Engineer: The target is TnP I resolvase from Schnuerera ultunensis.

Target sequence: MMEEFKEYLALQGKSKNTIDSYYLHVNGYNQWYLEAFGRDCSVLYRENILDYIGYLRNIKKDTGRTINCKISALIKYNELLIENEIQQDQVVSKKDNIKVQQTFANPSDVTKCYEAHYSIPQKSN

Starting nanobody, numbered sequentially: QVQLVESGGGLVQAGGSLRLSCAASGAPFSKLHITWFRQAPGKEREFVAAVAGESGLKTYLPSVKGRFTISRDNAKNTVYLQMSSLKPEDTAVYYCGGFYLESGGSIYDADYWGQGTQVTVSS

Structure prediction before any mutation:
């Protein structure tokens, strides 16, 4: 599924940086699930999404912006699972986003998802 | 080096059908993502359809969805574009393009290009 997820994002026209970021975010969820339940996740359950968001907020202490990036990646992964008929329901959506106050004190202090507007070309290898 | 060769173009009446082929050689095919583009005289090159290498996931230009079908045959290292219900506005040179995800190409700007095959749809 995870290699298919990269192809899914590519066919939506996402940049390599965005694909790599979303891939890492979904892997982070899968690893959390494995540690929490002792088995690999094959589908997304609403209760587990809520638990994960709580974990990110209260244990990892991620910023709202960072959590929203991870939610965006999980939304796309959920879409792929529906496309493959592995699950019927979208159980994570933009309604799960954390309310974030904007600050402009220093751009280097701001966690960003990779998007076309913020991507800087990187030499990969 | 990856080489892409299109074939199957020609003259067809409106409402007719054609199947285009894009044969690939010179590199691993199973991870090569293939995109069909077209360019009519005096217009910019336009995305038509794409198929992913490993998953076979597909995407289409909205104006051709339901009329065109992209498919791949990994045994023959070939991607097909089955065109049905053809209209005069489908007249163009059709190109296949290819990219690997790791190379930074995209469905809108392929790294490898064929030389094109002419499709002409008469009214």
């Amino acid at each position: 599924m995870m290699e298919e997820f990269k192809e899914y994002l590519a066919l939506q026209g996402k940049s390599k940086n965005t694909i790599d970021s979303y891939y890492l975010h979904v892997n982070g969820y899968n690893q959390w699930y494995l540690e929490a339940f002792g088995r690999d996740c094959s589908v997304l359950y609403r209760e587990n999404i809520l638990d994960y968001i709580g974990y990110l907020r209260n244990i990892k202490k991620d910023t709202g912006r960072t959590i929203n990036c991870k939610i965006s990646a999980l939304i796309k992964y959920n879409e792929l699972l529906i496309e493959n008929e592995i699950q019927q329901d979208q159980v994570v959506s933009k309604k799960d986003n954390i309310k974030v106050q904007q600050t402009f004190a220093n751009p280097s202090d701001v966690t960003k998802c990779y998007e076309a507007h913020y991507s800087i070309p990187q030499k990969s290898n | 080096q990856v080489q892409l060769v299109e074939s199957g173009g020609g003259l067809v009446q409106a409402g007719g059908s054609l199947r285009l082929s894009c044969a690939a050689s010179g590199a691993p095919f199973s991870k090569l993502h293939i995109t069909w583009f077209r360019q009519a005289p005096g217009k910019e090159r336009e995305f038509v359809a794409a198929v992913a290498g490993e998953s076979g996931l597909k995407t289409y230009l909205p104006s051709v969805k339901g009329r065109f079908t992209i498919s791949r045959d990994n045994a023959k290292n070939t991607v097909y574009l089955q065109m049905s219900s053809l209209k005069p506005e489908d007249t163009a040179v059709y190109y296949c393009g290819g990219f690997y995800l790791e190379s930074g190409g995209s469905i809108y700007d392929a790294d490898y290009w064929g030389q094109g095959t002419q499709v002409t749809v008469s009214s």

Analyst: All structures and binding changes here are computed predictions, not measurements.

Engineer: Round 1 is S55T+L57Y+L101Y+Y108D. Binder Ser55 touches target Glu4 and hydrogen-bonds to Glu7, while binder Leu57, Leu101 and Tyr108 rest against target Tyr8, Lys6 and Gly13, respectively. What happens?

Analyst: It comes out far behind the starting design in the prediction. No reliable binding arrangement emerges, so contacts cannot show which mutation is responsible.

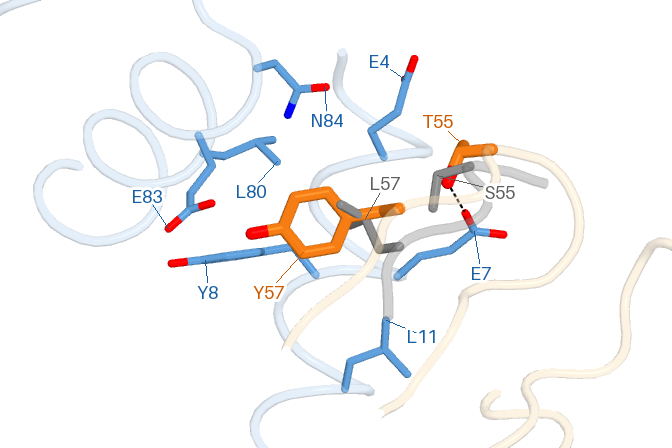
L57Y and S55T near target Glu4, Glu7 and Tyr8, with old side chains gray, new ones orange and target residues blue. These views use one predicted model apiece and draw its polar contacts as dashes; a bond that most other predictions lack is treated as absent in the text.

Engineer: Round 2 is E54S, in CDR2. Binder Glu54 has a backbone hydrogen bond to target Glu7, with their negative charges close together.

Analyst: Predicted affinity increases, making this the running best. Ser54 keeps the backbone bond and adds a side-chain bond to Glu7. The binder shifts, bringing its Phe47 against target Tyr118 and its Leu57 against target Pro121 and Gln122. Relief of charge repulsion is a likely reason for the gain.

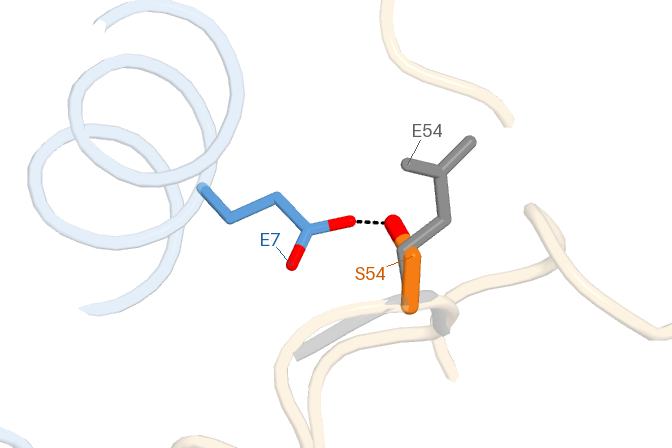
E54S beside target Glu7, with the old binder overlaid on the new pose.

Engineer: Round 3 is I107V, in CDR3. Binder Ile107 contacts target Leu11 and Gly13. How does valine compare?

Analyst: Predicted affinity decreases, so Ile107 stays. Valine reaches Leu11 but not Gly13, and the binder shifts, losing its packing against target Tyr118, Pro121 and Gln122. That lost packing probably explains the drop.

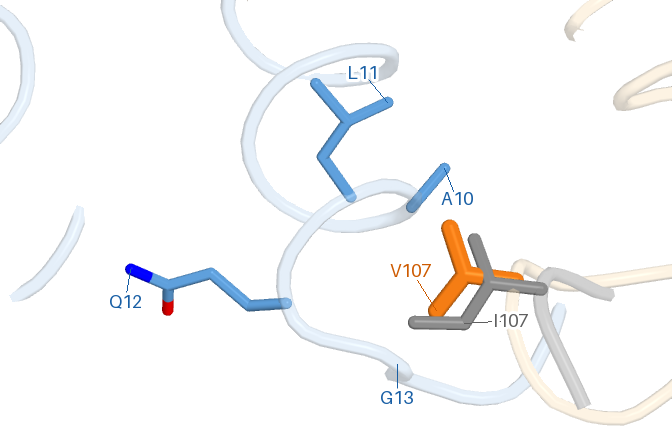
I107V near target Leu11 and Gly13.

Engineer: Round 4 is L32M+S54K+G56S+Y108E. Binder Leu32 has no steady contact, Ser54 bonds to target Glu7, Gly56 grazes target Gln122 and Lys123, and Tyr108 lies against target Gly13 and Tyr118.

Analyst: It comes out about level in the prediction, so the running best stands. Lys54 keeps only the backbone bond, and Glu108 hydrogen-bonds to Tyr118. Binder Lys58 and Lys65 gain bonds to Lys123 and Gln122, respectively, binder Leu57 meets Glu7, and binder Ile107 leaves Gly13. Gains and losses may cancel.

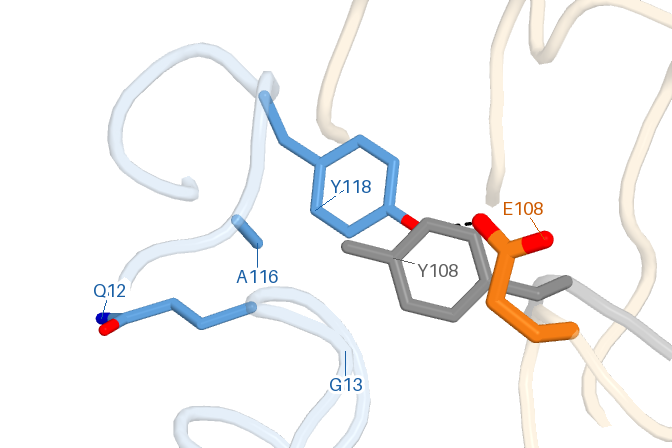
Y108E near target Gly13 and Tyr118.

Engineer: Round 5 is S54A+L57V+K58R+T59S. Binder Ser54 bonds to target Glu7, and Leu57 contacts target Tyr8, Pro121 and Gln122. Binder Lys58 shares a backbone bond with Gln122, while Thr59 touches target Leu11 and Pro121 and bonds to target Ser119.

Analyst: Predicted affinity decreases sharply, with no dependable placement of the binder. Removing a hydroxyl and trimming packing side chains could both hurt, but neither is isolated.

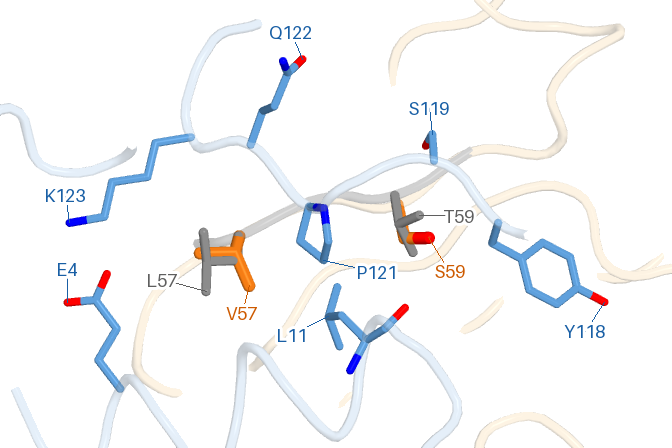
L57V and T59S overlaid on the earlier pose, near target Leu11, Ser119 and Pro121.

Engineer: Round 6 is L57E alone, replacing the binder leucine against target Tyr8, Pro121 and Gln122. What does that do?

Analyst: It falls far behind in the prediction, and the complex is uncertain. A carboxylate probably suits that largely nonpolar contact poorly, and nearby target Glu4 and Glu7 may repel it.

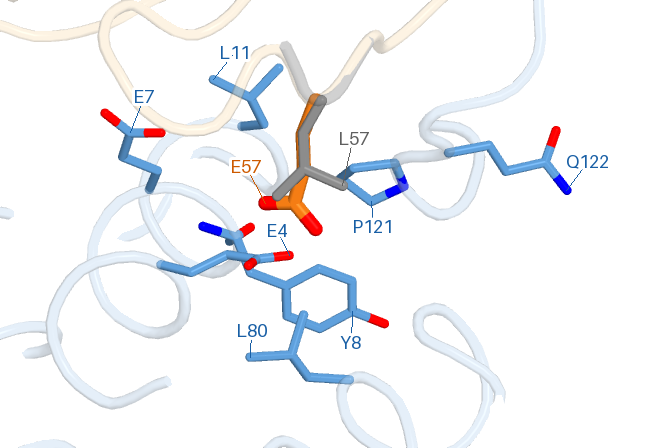
L57E overlaid on the earlier pose, near target Glu4, Glu7, Tyr8 and Pro121.

Engineer: Round 7 is S103G+S106G+I107V+Y108F. Neither binder serine has a steady contact. Ile107 touches target Leu11 and Gly13, and Tyr108 touches target Gly13 and Tyr118.

Analyst: This comes out ahead in the prediction, and all four mutations join E54S in the running best. Val107 retains Leu11 and Phe108 retains Gly13. The backbones of binder Leu101, Gly103 and Gly105 now hydrogen-bond to target Lys16, and binder Phe99 meets target Ala10. The glycines may let CDR3 bend toward Lys16, though no mutation can take individual credit. I107V lowers predicted affinity alone, so it may depend on its neighbors or simply be carried along.

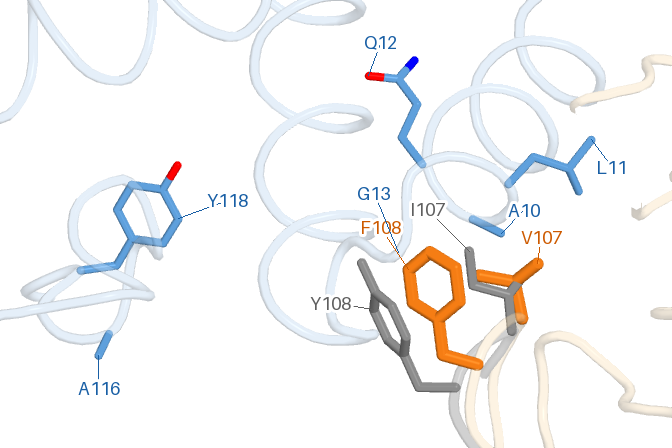
I107V and Y108F near target Ala10, Leu11, Gly13 and Tyr118.

Engineer: Round 8 is S54R+T59H+G104E+G105D. Binder Ser54 bonds to target Glu7, and Thr59 touches target Leu11. Binder Gly104 grazes target Lys16, to which Gly105 bonds.

Analyst: There is a large decrease in predicted affinity, without a trustworthy structure. Acids near Lys16 might look attractive, but replacing glycines could disturb the loop's backbone bonds. The bulkier CDR2 residues could equally be responsible.

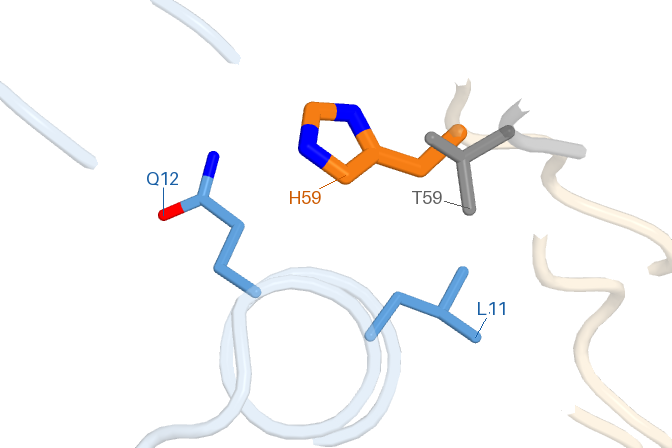
T59H near target Leu11 and Gln12.

Engineer: Round 9 is G53S+S54E+V107I+F108Y. Binder Gly53 skims target Glu7 and Ser54 bonds to it, while Val107 and Phe108 contact target Leu11 and Gly13, respectively.

Analyst: The prediction puts it far behind the running best, with its contacts unresolved. Glu54 plausibly restores the repulsion, but the other mutations may contribute.

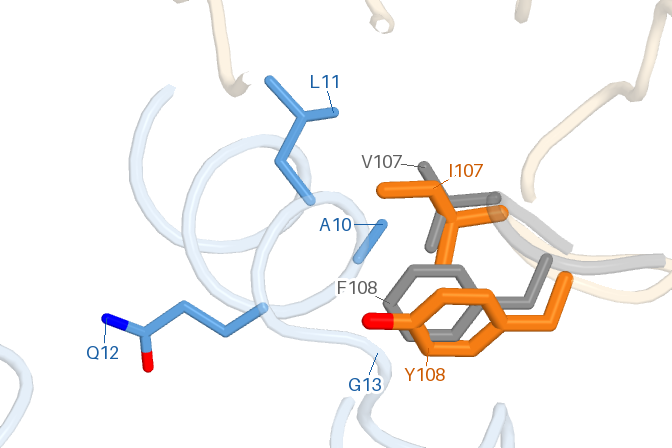
V107I and F108Y near target Leu11 and Gly13.

Engineer: Round 10 is A52V+S54K+T59N+E102Q. Binder Ala52 sits against target Glu7 and Leu11, Ser54 bonds to that glutamate, Thr59 touches that leucine, and Glu102 brushes target Lys16.

Analyst: Predicted affinity decreases steeply, and no convincing complex forms. Valine may crowd the alanine's space, and polar asparagine may suit Leu11 less than threonine, with its methyl group.

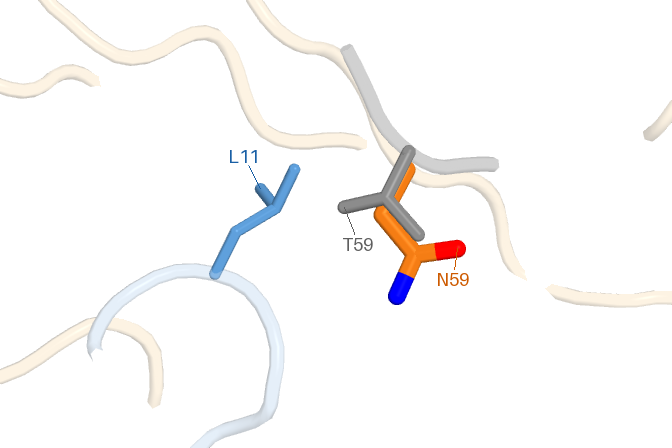
T59N beside target Leu11.

Engineer: Round 11 is S55D+L57I+K58I+V107L. Binder Ser55 touches target Glu4 and bonds to Glu7, and Leu57 meets target Tyr8. Binder Lys58 grazes target Leu11, where Val107 rests.

Analyst: It lands far behind in the prediction, with no reliable placement. Aspartate beside the target's glutamates is a chemical suspect, although the reshaped hydrophobic side chains could matter too.

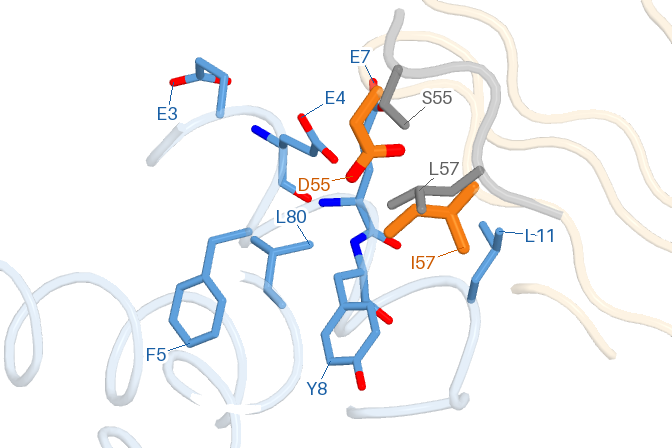
L57I and S55D overlaid on the earlier pose, near target Glu4, Glu7 and Tyr8.

Engineer: Round 12 is G53A. Binder Gly53 only lightly contacts target Glu7. What does adding a methyl do?

Analyst: Predicted affinity decreases greatly, and the binding geometry becomes uncertain. The light contact doesn't explain that. The loop may need glycine's small size or unusual backbone angles, which would also fit round 9, containing G53S.

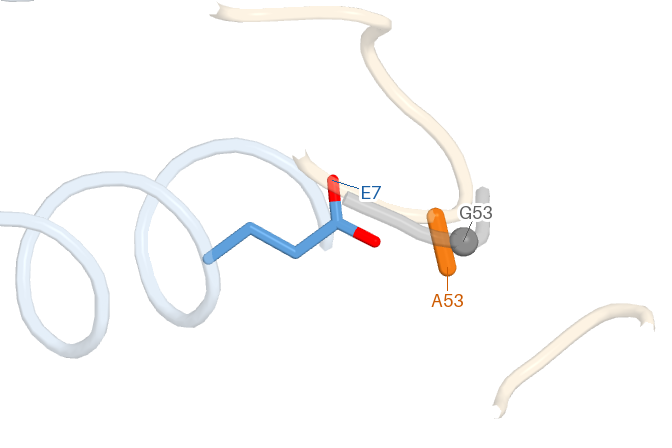
G53A beside target Glu7.

Engineer: Round 13 is A50F+A52N+K58L+F99D. Binder Ala50 and Lys58 skim target Leu11, Ala52 contacts target Glu7 and Leu11, and Phe99 rests on target Ala10.

Analyst: It comes out far behind in the prediction, leaving no dependable contacts to inspect. Crowding near Leu11 or putting a charge against Ala10 could each be costly.

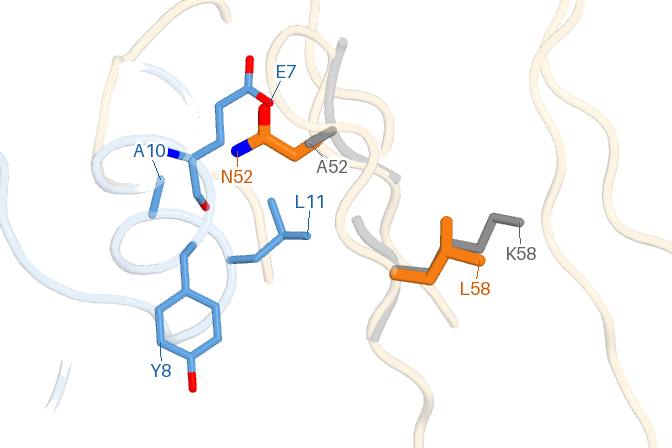
K58L and A52N overlaid on the earlier pose, near target Glu7 and Leu11.

Engineer: Round 14 is V107W. Binder Val107 lies against target Leu11. How does tryptophan fare?

Analyst: Predicted affinity decreases sharply, and the binder finds no clear placement. The indole ring is probably too large for the space beside Leu11.

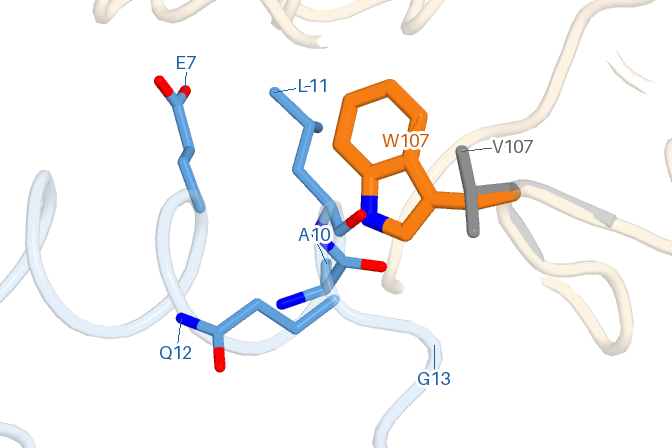
V107W overlaid on the earlier pose, near target Ala10, Leu11 and Gly13.

Engineer: Round 15 is P28L+A52L+G103D+V107I. Binder Pro28 has no steady contact, Ala52 touches target Glu7 and Leu11, Gly103 bonds to target Lys16, and Val107 meets target Leu11.

Analyst: The prediction places it far behind, with no reliable structure. Leucine may overfill position 52, or aspartate may restrict CDR3, but the effects cannot be separated.

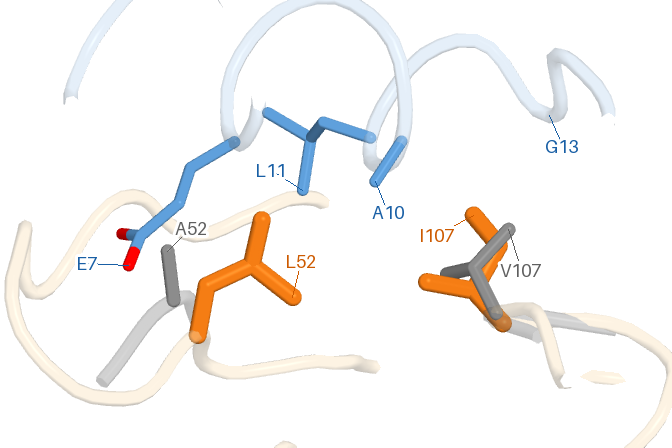
A52L and V107I near target Glu7, Ala10 and Leu11.

Engineer: Which design is best overall?

Analyst: The round 7 design, carrying E54S+S103G+S106G+I107V+Y108F. It comes out far ahead of the start in the prediction, with moderate confidence in its interface.

Final sequence: QVQLVESGGGLVQAGGSLRLSCAASGAPFSKLHITWFRQAPGKEREFVAAVAGSSGLKTYLPSVKGRFTISRDNAKNTVYLQMSSLKPEDTAVYYCGGFYLEGGGGVFDADYWGQGTQVTVSS

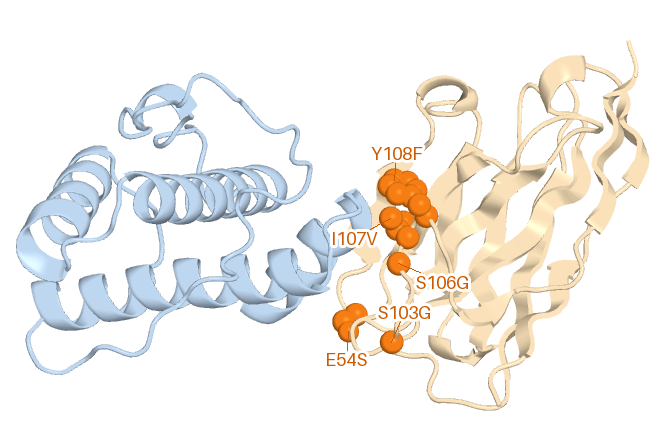
The final complex, with target pale blue, binder pale orange and side chains that differ from the start as orange spheres.

Engineer: What does this target want from a binder?

Analyst: The predictions favor small, neutral hydrogen-bond donors facing target Glu7, as binder Ser54 and Ser55 provide, with His33 packed alongside and glycine kept at 53. They favor nonpolar contact along the target helix: binder Leu57 on Tyr8, Phe99 on Ala10, Leu101 on Lys6, and compact Ala52, Thr59 and Val107 around Leu11. They also favor a glycine-rich CDR3 offering its backbone to target Lys16, with binder Phe108 against target Gly13, though that support comes from combined mutations.

They disfavor acids at binder positions 54 and 57, even an added methyl at 53, and tryptophan at 107. Acid at 55 and extra bulk at 52 also look unfavorable, but appear only alongside other mutations.